# Tuning an antibody Fv against elongation factor P

The target is bacterial elongation factor P.

Target sequence: MISVTELRAGIVFEEKGQIYQVLSYEHIKMGRGSANIKVKVKNLLSGATINKSFISGARVNNIDLIKKDLQFLYKDPSARASTELSRMSSGQGLAYFMDPGNFEQVSISLSKLSGHEFLKEGDNFSLSFYNNEPLSLNLPSKIKFKVLETGPSVRGNTATNVFKDAILENGIKTKVPLFIKTGDSISIDTKTGAYTEKA

Starting Fv, numbered sequentially along each chain: VH: QITLKESGPTLVKPTQTLTLTCTVSGFSLTYYYVHWIRQPPGKALEWLGVILKKGTKLYNAAFMSRLTITKDNSKNQVVLTMNNMDPVDTATYYCARSISDYTPLSYWGQGTLVTVSS VL: DIQMTQSPSSLSASVGDRVTITCKASQDIYNYLAWYQQKPGKAPKLLIYDASSRYTGVPDRFSGSGYGTDFTFTISSLQPEDIATYFCQQSFSIPFTFGQGTKLEIK

Predicted starting complex, target first:
């Protein structure tokens, strides 16, 4: 537990089952002796950025995250039929990872891994943990992928579509410029899933 | 051009082991998943299993006790082995390719009919 | 196992007709659904993936829609070469299951 007056960028705290990382803070002195602490926070479970306010006497449960680099092995759809789901997003299955330090395999629910569509088999990815529970997938802003399937460019009498469909090595389906060929490497924006450049 | 071709025996006696080979061309088994699917005469397709890029196998539980899928990346071959064949296993057997998301099954072999009878 | 129920089991239509086939999943499969065309003695051919995405080279007359448990496949203007059996397939959970098929014939 720490005082809200101690919040600074990078501090992580738990509140009512949610986990927030402080992005910025502001101490606002109100008249008549009251004071507020305003923080901009990222909810690490939902990915949302929100503003929170606290009275200067409030306290929060600060927590420490552990970052681990794990090798992504594959997604396992057998868990998608699990009854653990009651209409929650956890119906997307499990991801298997391997810890390169001890070679133990771990399964992690894809519902806990926002951005899991950008996982590439065999590569290491950074994950954040709290009490040995996976909390978030830490992706770089761009990731390179090989194009496995794309169609030829077909020019009609209209100029309405300068992009074509492509399927990438990790299963992502995206739009690419007509000059991209099967076998090319391309960079993908991990926020949008969109093509950014030929690598 | 991408191709898959199933080969092996077309007639098998009950209790014998079936071995089918899927030979692929135009793509690398290190980048794609290969599935085995069968179709009994006049019936729906049945998914049997898949072998992943690094050799992990996932099987239909109904066949798991007698089904093995292996591959040799250097030979471009994926092998189906099914023990203890029964006349109800008479079907056309297909191999098909997918990417890491198990879909779409965009390329299929022509299929091979396997008849199980005495 | 997720059961896939197709309707109708067969249908006859004239060239130029709009044809609609439905597929119901026994549980929520989100958009993990594909549609295949199979002609007699041939392997299935992929038409639609992710419920609504047309595969490369597939004519515009073929379309799919749906999300969750109820899915629809449509041929907007039937052509003579479209005589085939059509299957849906879920790819949400193993075993990946197929519908029983809809046999399409020309009147």

All structures and binding effects here are computed estimates that await confirmation by experiment.

## Trial 1

Problem: In the starting design, our first parent, heavy-chain K54 makes no lasting target contact, while S100 hydrogen-bonds to target E121 and rests against N170. True or false: the heavy-chain K54L/S100T variant is predicted to bind less tightly.

Solution: True, predicted binding is weaker, so the parent stays. Heavy-chain L54 meets target E121 and G122, but T100 loses the serine's hydrogen bond. The binder also shifts, losing a hydrogen bond to target E149. These losses may outweigh the gains, though neither mutation is tested alone.

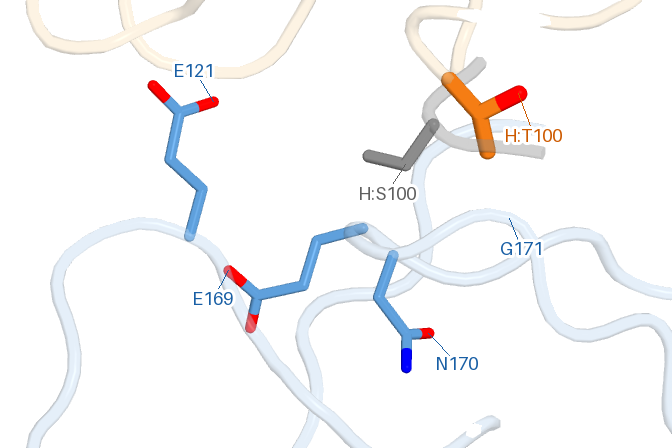
Heavy-chain S100T near target E121, E169, N170 and G171, with the old side chain gray, the new one orange and target residues blue. The close-ups each come from a single predicted structure, whose polar contacts are dashed; the description keeps to bonds found in a majority of the models.

## Trial 2

Problem: Heavy-chain T56 lies against target Y74. Heavy-chain Y102 contacts target K75 and P77 and hydrogen-bonds to the K75 backbone. T56I with Y102T: keep or toss?

Solution: Toss; predicted binding worsens greatly. The variant cannot be placed reliably on the target, so its contacts are unknown. Threonine may be too short to replace the tyrosine's contacts.

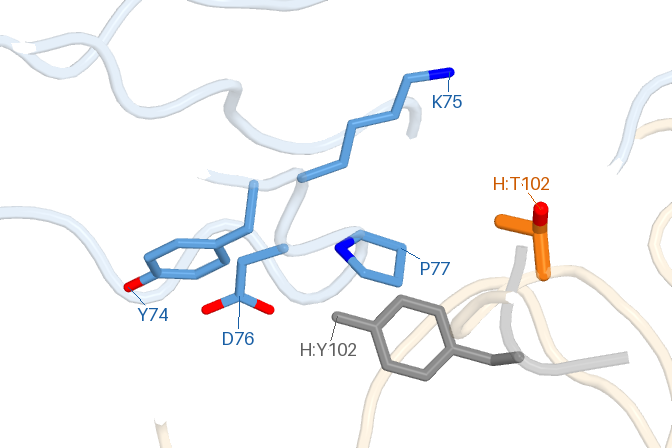
Heavy-chain Y102T with target Y74, K75, D76 and P77.

## Trial 3

Problem: Heavy-chain K54 has no stable partner, and heavy-chain D101 forms a salt bridge with target K173. Identify the impact of K54L plus D101R on predicted binding strength.

Solution: Predicted strength increases, and this variant becomes the parent. The binder repositions, with heavy-chain R101 forming a salt bridge to target D76 and L54 resting against target G122. Light-chain Y32 and F92 also gain contact with target P77. Arginine's reach and positive charge plausibly suit D76, although the gain belongs to the pair.

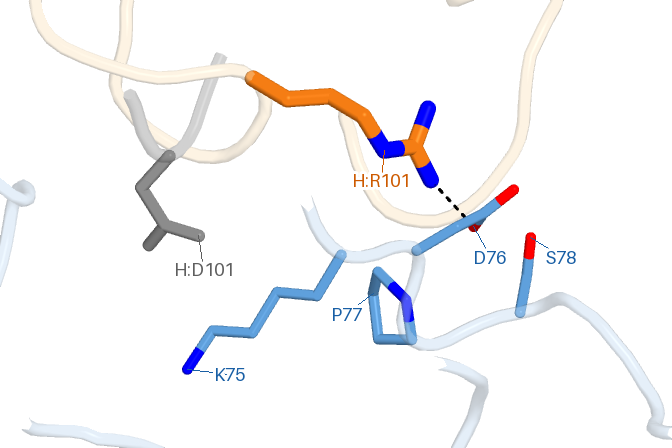
Heavy-chain D101R with target K75, D76, P77 and S78, the old binder superimposed on the new pose.

## Trial 4

Problem: Heavy-chain Y31 leans against target K146 and E169. Does Y31W leave predicted binding unchanged?

Solution: No, predicted binding goes down, and tyrosine stays. Tryptophan keeps both neighbors and adds target L148, so the contacts do not explain the decline. A larger ring can touch more without fitting better.

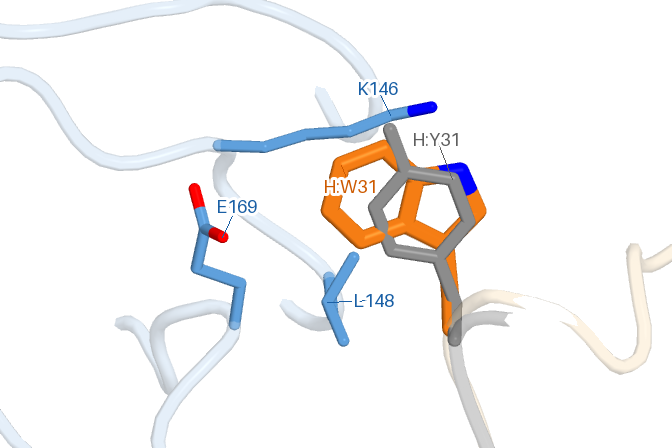
Heavy-chain Y31W with target K146, L148 and E169.

## Trial 5

Problem: Heavy-chain R101 lies against target D76 and forms a salt bridge with it. True or false: the R101N variant is expected to bind less tightly than the parent.

Solution: True, it is expected to bind less tightly, so arginine stays. The short, neutral asparagine only grazes target K75. This single mutation supports the inference that reaching D76 with a positive charge matters.

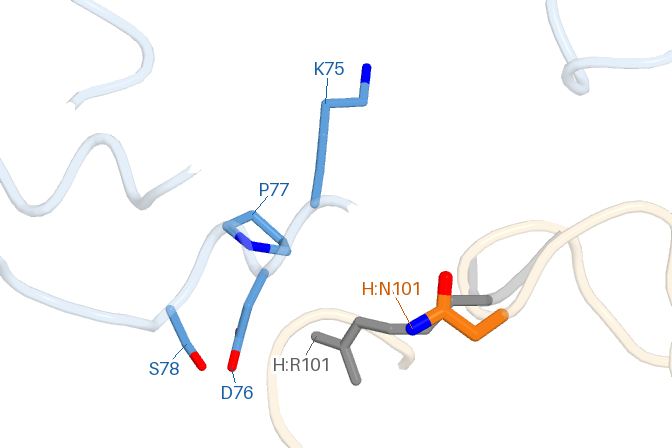
Heavy-chain R101N with target K75, D76, P77 and S78.

## Trial 6

Problem: Heavy-chain L54 touches target G122. Light-chain F92 covers target P77 and S78, and its backbone hydrogen-bonds to S78. L54N with F92Q: keep or toss?

Solution: Toss; computed binding is far worse, and no dependable bound arrangement emerges. Both mutations replace hydrophobic side chains with polar amides, which are costlier to bury. Either or both could be responsible.

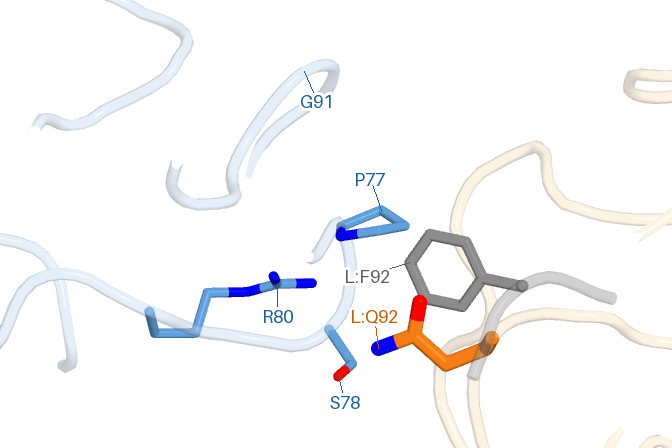
Light-chain F92Q with target P77, S78, R80 and G91.

## Trial 7

Problem: Heavy-chain Y33 contacts and hydrogen-bonds to target E121, while light-chain F92 sits against target P77 and S78. What is the impact of Y33R plus F92D on predicted binding strength?

Solution: Predicted strength falls sharply, and the parent stays. The complex is too uncertain to read contacts from. Aromatic rings suit proline surfaces, so a second polar replacement at light-chain position 92 may again spoil that fit, but losing heavy-chain Y33 could matter as much.

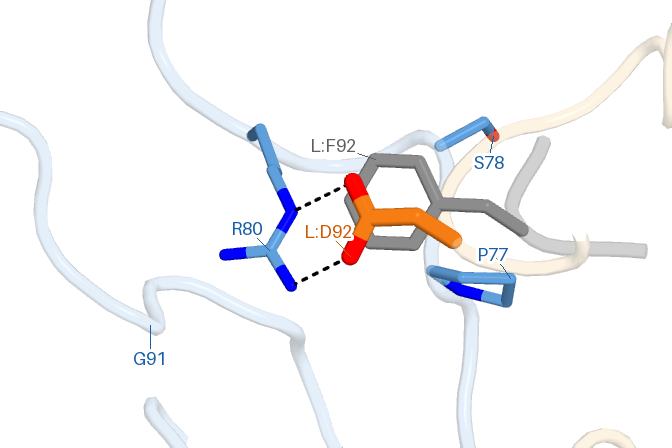
Light-chain F92D with target P77, S78, R80 and G91.

## Trial 8

Problem: Heavy-chain I99 nestles against target L148, E149 and I167. Heavy-chain Y102 touches target D76 and P77 and hydrogen-bonds to the K75 backbone. Does I99E with Y102L leave predicted binding unchanged?

Solution: Yes, it is predicted to be about the same, and the parent is retained. The binder sits differently, however, with E99 lacking a consistent partner and L102 against target Y74. The new arrangement may compensate for lost contacts, so this tie does not show that the old side chains are idle.

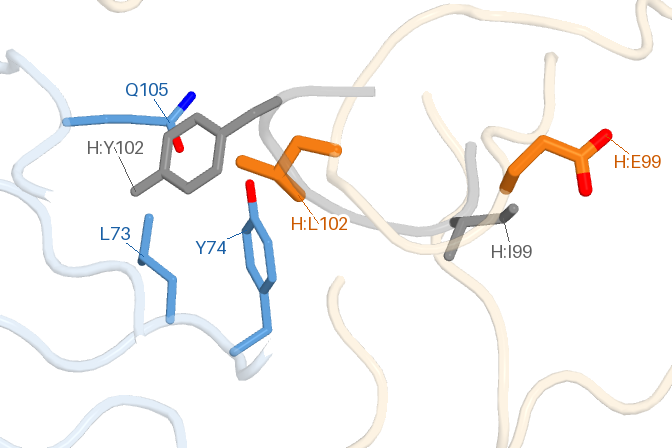
Heavy-chain Y102L and I99E with target L73, Y74 and Q105, the old binder superimposed on the new pose.

## Trial 9

Problem: Heavy-chain L54 rests on target G122, and light-chain Y55 just brushes target E149. True or false: the L54K/Y55H variant is predicted to bind less tightly than the parent.

Solution: True, and by a large predicted margin, so both mutations are dropped. Heavy-chain K54 touches target E121 and G122 and hydrogen-bonds to E121 through its own backbone, while light-chain H55 makes no lasting contact. These changes do not readily explain so large a loss.

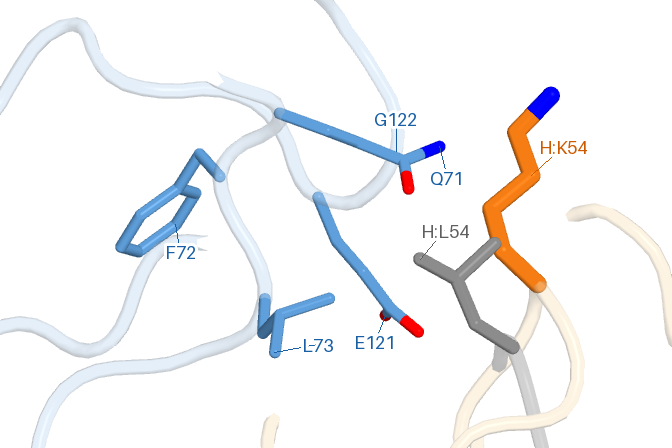
Heavy-chain L54K with target Q71, F72, L73, E121 and G122.

## Trial 10

Problem: Heavy-chain Y31 contacts target K146 and E169, and heavy-chain R101 pairs with target D76. Y31T with R101E: keep or toss?

Solution: Toss; modelled binding worsens greatly. Heavy-chain T31 touches target L148 instead, and E101 only skims target Y74 and K75. Reversing the charge removes the salt bridge and may repel D76, while losing the tyrosine ring probably adds to the cost.

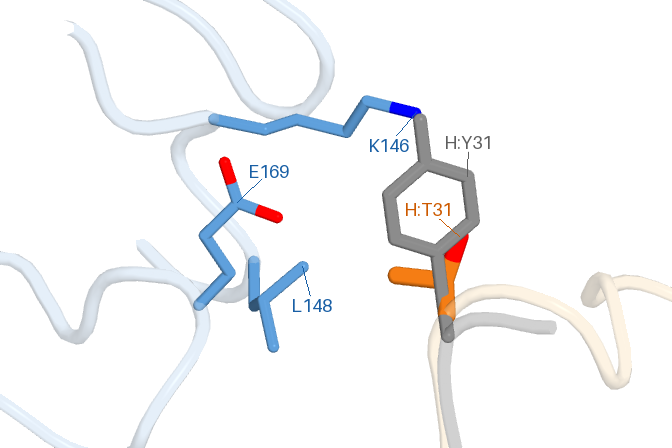
Heavy-chain Y31T with target K146, L148 and E169.

## Trial 11

Problem: Heavy-chain Y31 sits against target K146 and E169, and heavy-chain L52 against target Y74. Identify the impact of Y31E plus L52Y on predicted binding strength.

Solution: Predicted strength decreases, so the parent stays. Heavy-chain E31 gains a salt bridge to target K146 but loses E169, and Y52 still meets target Y74. The salt bridge may not repay the loss of a broad ring, or the bulkier residue at position 52 may fit less well.

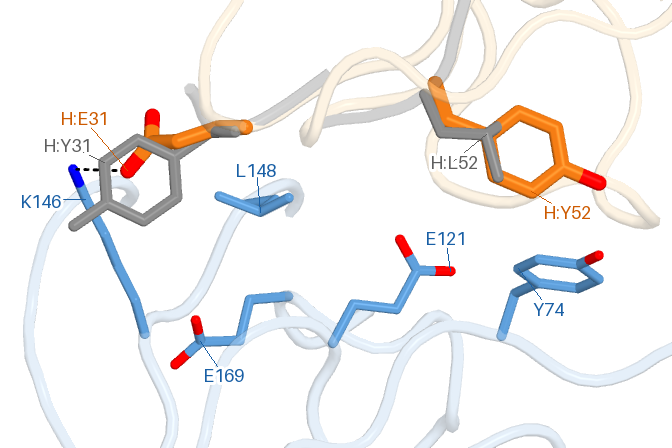
Heavy-chain Y31E and L52Y with target Y74, E121, K146, L148 and E169.

## Trial 12

Problem: In the parent, heavy-chain T56 only grazes target Y74, and heavy-chain S100 lightly touches target N170 and G171. Does T56I with S100T leave predicted binding unchanged?

Solution: No, predicted binding goes up, making this the new parent. Heavy-chain I56 settles against target L73 and Y74, while T100 remains marginal, so added hydrophobic contact is the likelier cause. Both mutations appeared earlier in losing pairs, a reminder that a pair's result does not settle the worth of each member.

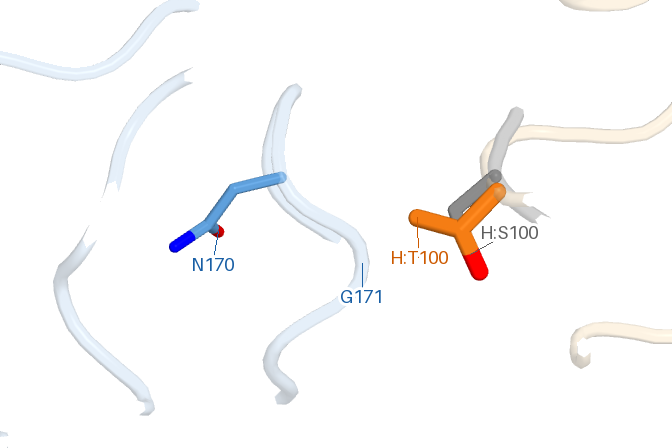
Heavy-chain S100T with target N170 and G171.

## Trial 13

Problem: Light-chain Y30 skims target S90 and G91, and light-chain S53 skims target K173. True or false: the Y30G/S53T variant is predicted to bind less tightly than the parent.

Solution: False; predicted binding is roughly equal, and the parent is retained. Light-chain G30 has no regular target contact, and T53 still just reaches target K173. Both positions seem peripheral.

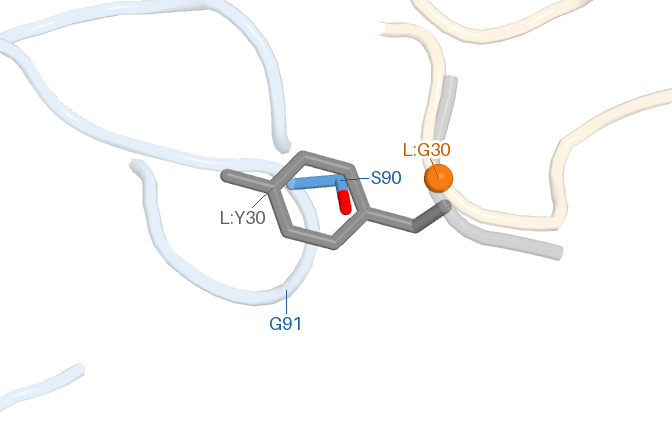
Light-chain Y30G with target S90 and G91.

## Trial 14

Problem: Light-chain F96 makes no persistent target contact in the parent. F96W: keep or toss?

Solution: Keep; predicted binding improves, and the variant becomes the parent. Tryptophan has no stable target contact either, but heavy-chain R101 now also lies against target Y74. The larger ring may help indirectly by supporting the neighboring heavy-chain loop.

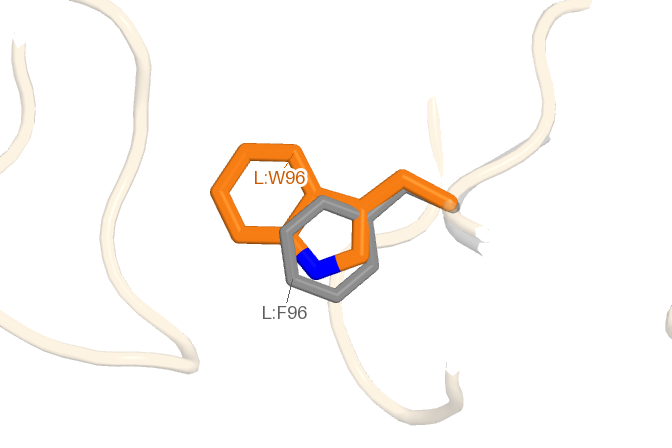
Light-chain F96W, with no target residue near enough to draw.

## Trial 15

Problem: Heavy-chain Y31 now contacts target K146, L148 and E169, while heavy-chain L52 contacts target Y74. What is the impact of Y31F plus L52H on predicted binding strength?

Solution: Predicted strength decreases, so the parent stays. Heavy-chain F31 only brushes target K146 and E169. Heavy-chain H52 keeps target Y74 and adds hydrogen bonds to E121 and the L73 backbone, but heavy-chain L54 and L58 lose their contacts with target L73 and Y74, respectively. The new polar bonds apparently fail to offset the looser packing.

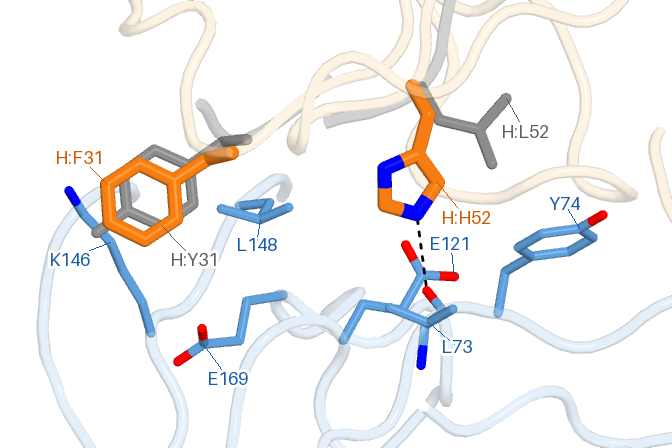
Heavy-chain Y31F and L52H with target L73, Y74, E121, K146, L148 and E169.

## What this target wants

The best design comes from trial 14. It carries heavy-chain K54L, T56I, S100T and D101R with light-chain F96W, and it is predicted to bind far better than the start, through a confidently modelled interface.

Final Fv: VH: QITLKESGPTLVKPTQTLTLTCTVSGFSLTYYYVHWIRQPPGKALEWLGVILKLGIKLYNAAFMSRLTITKDNSKNQVVLTMNNMDPVDTATYYCARSITRYTPLSYWGQGTLVTVSS VL: DIQMTQSPSSLSASVGDRVTITCKASQDIYNYLAWYQQKPGKAPKLLIYDASSRYTGVPDRFSGSGYGTDFTFTISSLQPEDIATYFCQQSFSIPWTFGQGTKLEIK

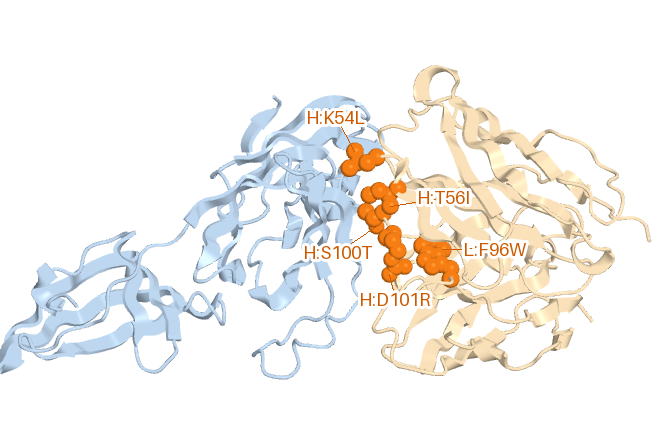
The final complex, with the target pale blue, the binder pale orange and side chains that differ from the start as orange spheres.

The predictions favor aliphatic side chains at heavy-chain positions 52, 54, 56 and 58, covering target L73 and Y74, and a long, positive arginine at heavy-chain 101 to pair with target D76. They prefer tyrosine at heavy-chain 31, against target K146, L148 and E169. Aromatic rings at heavy-chain 102 and light-chain 32 and 92 gather around target P77, while tryptophan at light-chain 96 appears to help indirectly.

The modelled interface also retains a hydrogen bond from heavy-chain Y33 to target E121, and salt bridges from heavy-chain R97 to target E149 and from light-chain D50 to target K173, though none is tested alone.

The predictions argue against asparagine or glutamate at heavy-chain 101 and against replacing heavy-chain Y31. On the weaker evidence of paired mutations, they also disfavor polar residues at heavy-chain 52 and 54 or light-chain 92, even where these add hydrogen bonds.